What makes a better minibinder for a PqqD family protein

The target is a PqqD family protein from Sphingobacteriaceae, possibly one domain of it.

Target sequence: MLNITSKIIRNSDKFLSSSLGNEIVMMNTTNGTYIGLNEVSSNIWNYLENERTVGEIIDLLLNDYDVSRENCEPQTVECLEKMEKQGIIVVL

Starting minibinder, the first incumbent: MKIKEILSKVLEILEKNKPKTVEELIELAKEIYKNGSFVYIGIDDDPSEIMKIGVEEYYKSLGYDVKLEDLSKKIKKYLMIIFIAHLLLEELKQ

Structures and outcomes alike are computed, not measured: a model predicts each complex, and each effect comes from comparing how well the predicted interfaces score.

What happens if four residues of the binder's helix 4 change together, F83M, I84T, A85L and L88M?

Prediction: a predicted loss, so the incumbent stays. Before the changes, the binder's L88 reaches target L16, S17, V25, M26, M27 and Y34. M88 keeps the first three and adds S18, but gives up M26, M27 and Y34. The other three new side chains keep their old partners: M83 on L20, T84 on V25 and Y34, L85 on Y34. Thinner nonpolar contact around position 88 may contribute, though four changes at once leave the cause open.

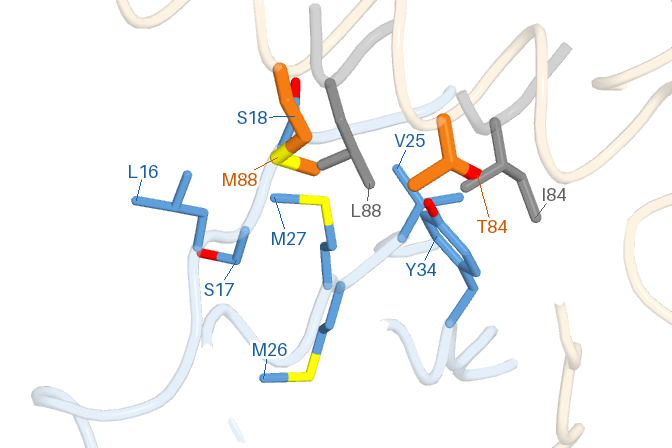
Close-up of L88M and I84T, with the old side chains gray, the new ones orange and the target's L16, S17, S18, V25, M26, M27 and Y34 blue. Only one of the repeated predictions is pictured each time, with dashes for its possible hydrogen bonds; the text goes by what most predictions agree on, which may be fewer bonds.

Now a single change in the binder's helix 1: what does I6M do?

Prediction: no real change, and the incumbent stays. I6 rests on target M27. M6 leaves it and only grazes G32 and Y34. Both side chains are nonpolar, and the contact is small either way, which probably explains why so little shifts.

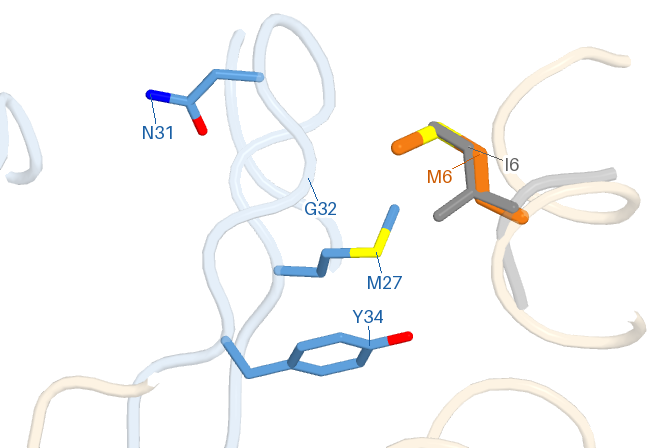
Close-up of I6M, with the target's M27, N31, G32 and Y34.

Back to helix 4: what if the leucine at position 88 becomes a lysine, L88K?

Prediction: a large predicted loss, and the incumbent keeps its leucine. L88 sits against target L16, S17, V25, M26, M27 and Y34, a mostly nonpolar neighborhood. The model cannot place K88 with any confidence. The likely reason is charge: lysine is poorly suited to a spot where leucine is surrounded by greasy side chains.

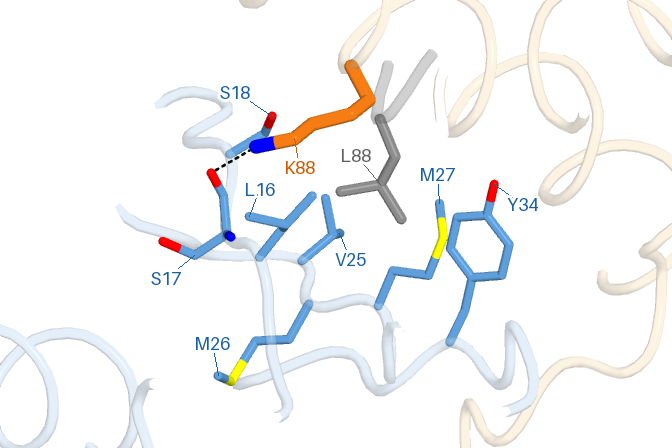
Close-up of L88K, with the target's L16, S17, S18, V25, M26, M27 and Y34.

Can four scattered changes help: V10I in helix 1, I41M in strand 1, S48A in a loop and L87F in helix 4?

Prediction: a predicted loss, so none is kept. M41 preserves its backbone pairing with target G36 and N38, and gains Q86 and I88, but loses I35 and a backbone hydrogen bond to S41. A48 loses the hydrogen bond that S48 makes to target E23. F87 trades V25 for L20, while position 10 only brushes Y34 before and after. The lost polar contact at E23 may matter, since alanine cannot replace it, but the candidate doesn't separate its four changes.

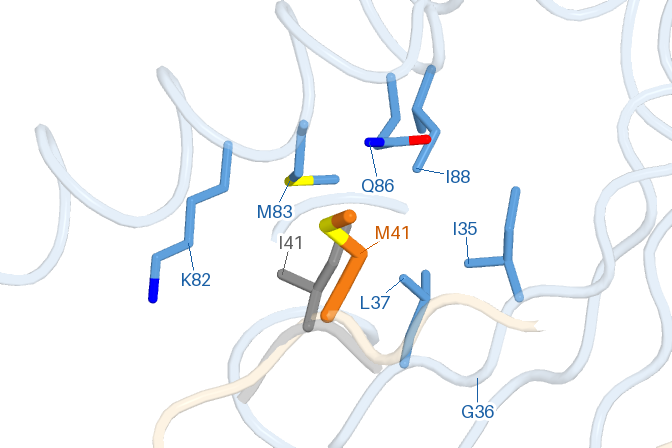
Close-up of I41M, with the target's I35, G36, L37, K82, M83, Q86 and I88.

What does I81M, alone in helix 4, do?

Prediction: a predicted gain, and I81M joins the incumbent. Both I81 and M81 pack against target Y34, and the neighboring L87 now also touches L20. Methionine's longer, flexible side chain may suit the tyrosine ring better, but the contacts explain the gain only in part.

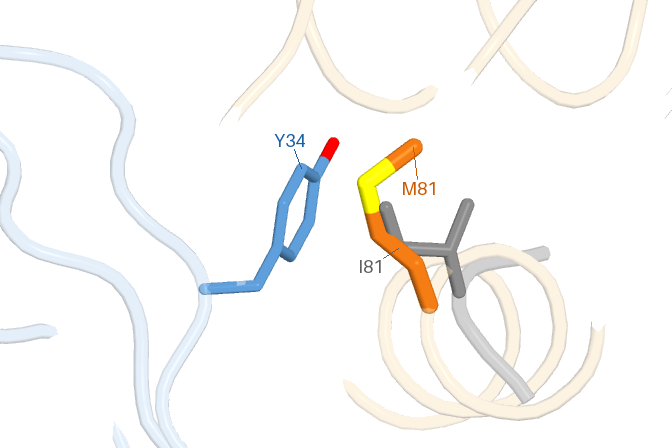
Close-up of I81M, with the target's Y34.

Three residues along the same helix, what if isoleucine becomes leucine, I84L?

Prediction: a predicted loss; I84 stays. Both side chains touch target V25 and Y34. Elsewhere, the binder's F38 loses I35 and I41 gains Q86. Leucine and isoleucine match in size and greasiness, so their different branching may be what counts. The contacts themselves don't settle it.

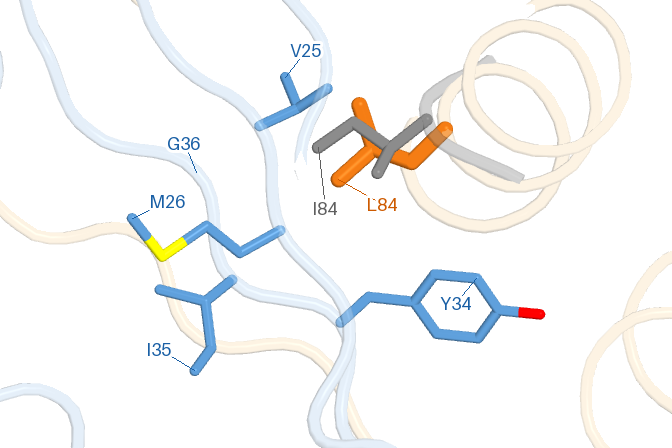
Close-up of I84L, with the target's V25, M26, Y34, I35 and G36.

Position 36 lies in a loop just before strand 1, where a glycine makes no steady contact with the target. What does G36H add?

Prediction: a predicted gain, and H36 is carried forward. The new histidine packs on target Y34, where there was no side chain before. F38 loses I35 and Y40 loses L37, while I41 gains Q86. One aromatic ring resting on another is a plausible reason for the improvement.

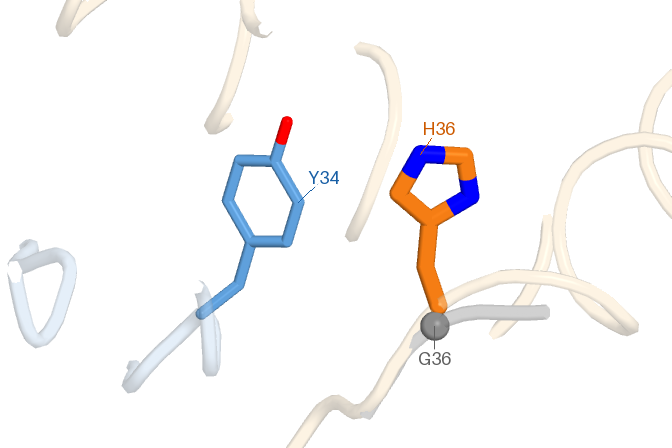
Close-up of G36H, with the target's Y34.

What of three changes that all alter charge: S8E in helix 1, I43E in a loop and E91K in helix 4?

Prediction: a predicted gain, and all three enter the incumbent. E91 hydrogen-bonds to target S18; K91 bonds instead to the backbone of S17 and still packs on S18. E43 gives up I43's packing on V40 and Q75, barely touching N38 and Q75. E8, like S8, has no steady contact. F38 regains I35 and Y40 regains L37, though I41 loses I35 and Q86. Lysine's new bond may help, but no single change can claim the gain.

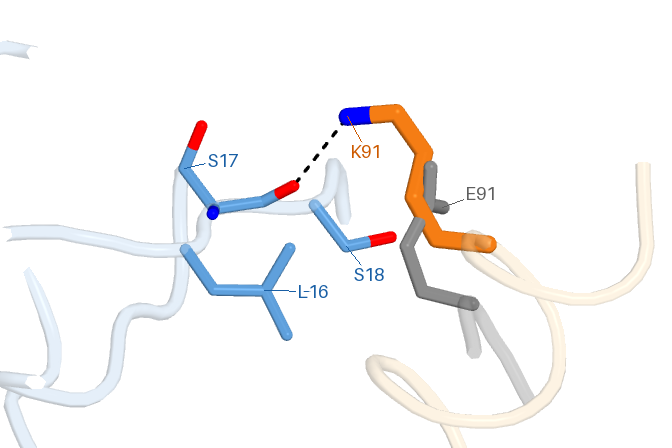
Close-up of E91K, with the target's L16, S17 and S18.

At the start of strand 1, what does S37K do?

Prediction: no real change, so S37 stays for now. The backbone pairing with target Y34 survives, and K37 adds packing on T33. That pairing depends on the backbone rather than the side chain, which probably explains why the swap is tolerated.

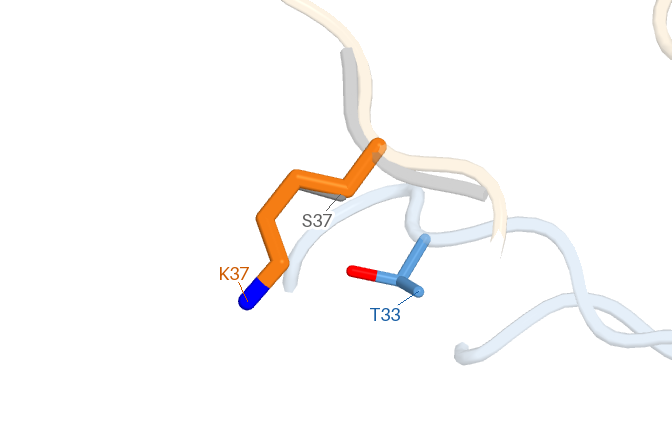
Close-up of S37K, with the target's T33.

Does a charge matter where helix 3 makes no steady contact, as in I53K?

Prediction: about even, and the incumbent stays. Neither I53 nor K53 has a steady target partner. H36 picks up G32 and M51 picks up V25, without a visible benefit. A side chain away from the target probably has little direct say in binding.

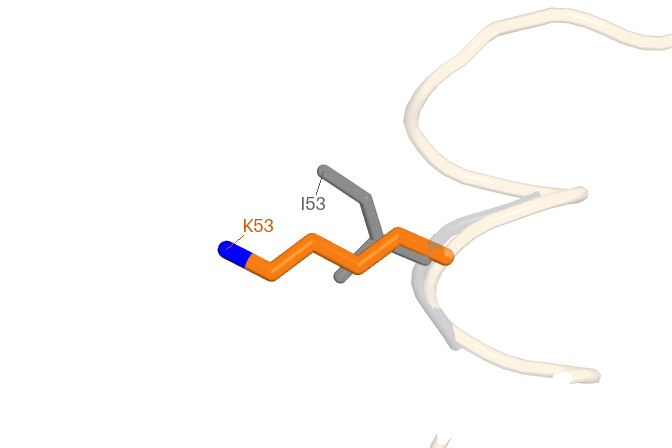
Close-up of I53K, with no target residue close enough to be drawn.

What if the middle of the interface is rebuilt with F38K and Y40H in strand 1 and A85W in helix 4?

Prediction: a large predicted loss, and all three are dropped. Before, F38 packs on target Y34, I35 and G36, Y40 on G36, L37 and N38, and A85 on Y34. Afterward, the model places none of the new side chains confidently. Replacing F38 with a charged lysine among nonpolar neighbors likely hurts, but the shares of the other two remain unknown.

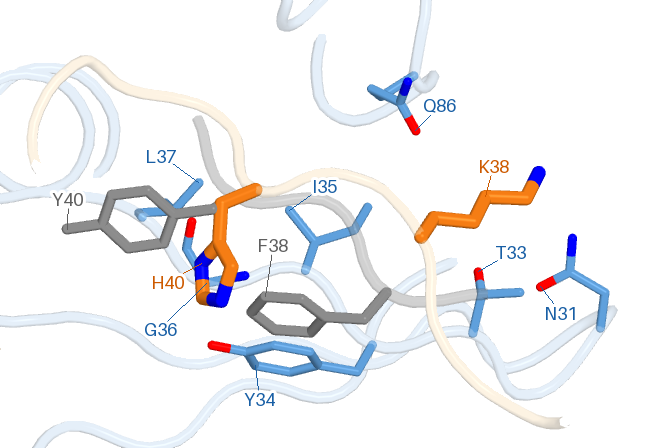
Close-up of Y40H and F38K, with the target's N31, T33, Y34, I35, G36, L37 and Q86.

L87F appeared earlier among four changes. What does it do by itself, in the current incumbent?

Prediction: little or no difference; L87 stays. L87 touches target L20 and V25, while F87 keeps L20, loses V25 and gains S18 and S19. M51 gains E23, but F38 loses I35 and I50 loses L20. One greasy side chain replaces another, and the gains and losses roughly cancel.

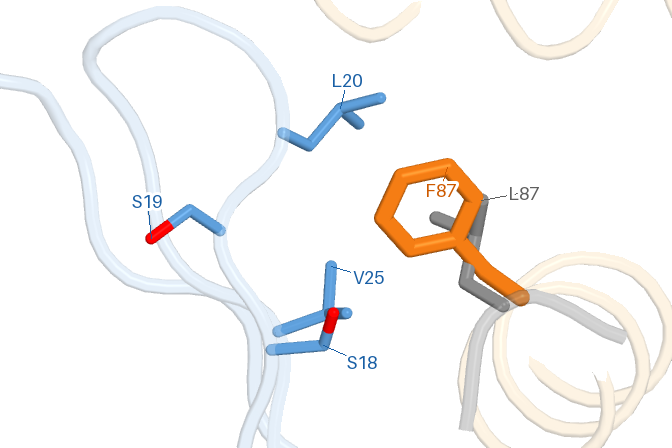
Close-up of L87F, with the target's S18, S19, L20 and V25.

S37K also returns, now with Y33F in helix 2, G54A in helix 3 and L89Y in helix 4. How does the group fare?

Prediction: a predicted gain, and all four changes are carried forward. F33 loses the hydrogen bond Y33 makes to target Y34 but still packs on it. K37 again adds T33, and A54 reaches L20, which G54 does not. Position 89 has no steady contact either way. M51 gains E23 and V25, while F38 loses I35, I50 loses L20 and A85 loses Y34. S37K was neutral alone, so the benefit may lie in the other changes or the combination.

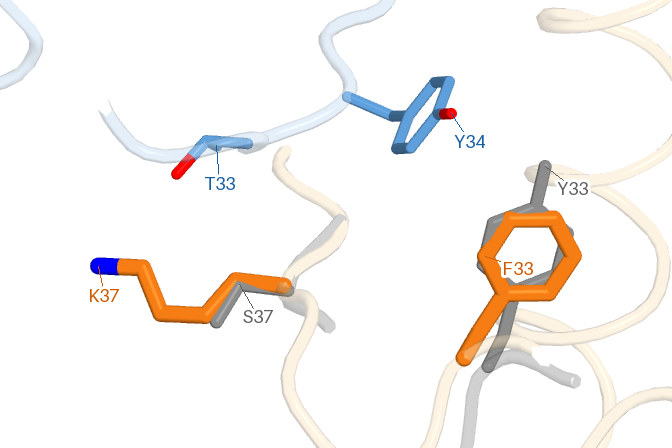
Close-up of S37K and Y33F, with the target's T33 and Y34.

What about I3L in helix 1, A54G in helix 3, which undoes a recent change, and F83I in helix 4?

Prediction: a predicted loss, so the incumbent stays. L3 keeps target T29 and adds L16 and M27, yet G54 loses L20 and I83 barely touches it. The binder's D45 also loses its salt bridge with K82. Weaker nonpolar packing on L20 is a reasonable suspect, not an isolated cause.

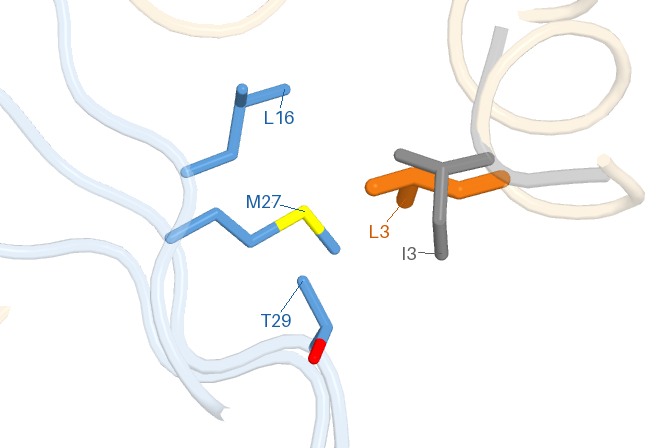
Close-up of I3L, with the target's L16, M27 and T29.

Would a larger, aromatic side chain in helix 1 help, as in L7F?

Prediction: no clear change, and L7 stays. L7 only grazes target L16, M27 and Y34; F7 packs on all three, while K37 loses T33. The extra bulk makes more contact, but that contact doesn't seem to be worth much here.

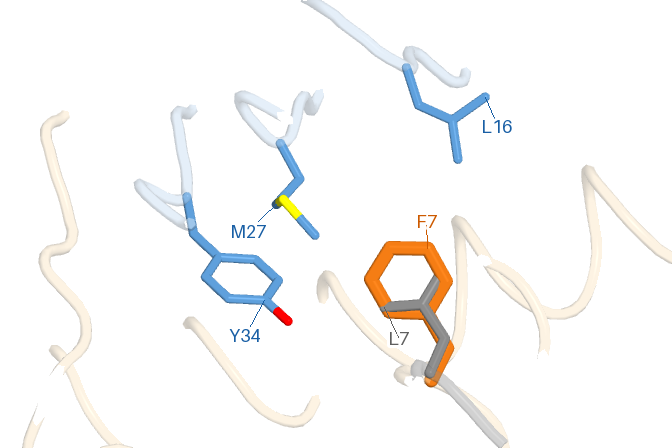
Close-up of L7F, with the target's L16, M27 and Y34.

Can polar side chains do the work of greasy ones, with L87H and L88Q in helix 4, alongside K37F in strand 1?

Prediction: a large predicted loss, and the incumbent stands. H87 and Q88 form several new hydrogen bonds, to target S18 and to the backbone of L16, S19 and V25. But H87 no longer packs on V25, Q88 no longer packs on S17, S18 or M27, and F37 loses T33. The new bonds probably don't repay the lost nonpolar packing, though the three changes are not separated.

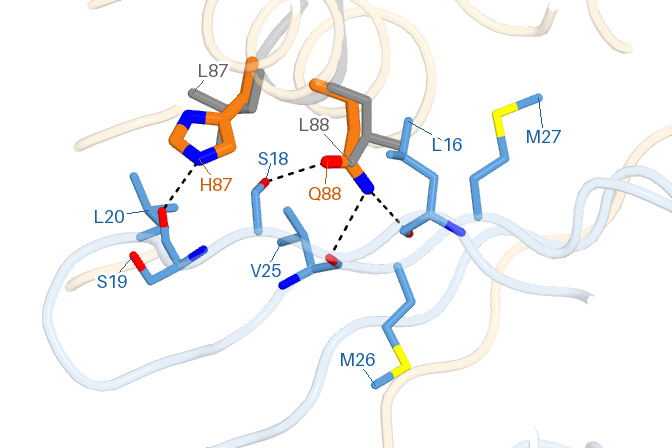
Close-up of L88Q and L87H, with the target's L16, S18, S19, L20, V25, M26 and M27.

The last incumbent is the overall best, with a large predicted gain over the start. It carries I81M, G36H, S8E, I43E, E91K, Y33F, S37K, G54A and L89Y.

Final minibinder: MKIKEILEKVLEILEKNKPKTVEELIELAKEIFKNHKFVYIGEDDDPSEIMKIAVEEYYKSLGYDVKLEDLSKKIKKYLMMIFIAHLLYEKLKQ

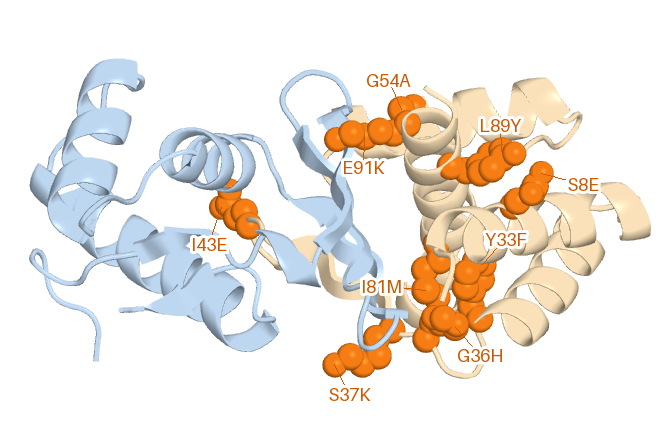
The whole final complex, with the target pale blue, the binder pale orange and the side chains that differ from the start shown as orange spheres.

What does this target want from a binder? The predictions favor a greasy face on helix 4. Position 88 matters most clearly: lysine alone brings a large loss, and methionine and glutamine each appear in losing groups, so leucine is the choice to keep. Isoleucine suits position 84 and methionine position 81, while position 87 accepts leucine or phenylalanine.

Strand 1 pairs its backbone with target Y34, G36 and N38. Keep F38 and Y40 beside it, since replacing them together, along with A85, is costly. Around Y34, an aromatic side chain at position 36 is favored, and phenylalanine at 33 belongs to a winning group.

Polar contacts seem best at the edges: S48 with E23, D45 with K82, and K91 with the backbone of S17. Their separate worth is untested. Positions 6, 7 and 53 tolerate the single changes tried, so they offer little leverage. Above all, avoid putting charge into the greasy center, and don't count on new hydrogen bonds to make up for lost packing there.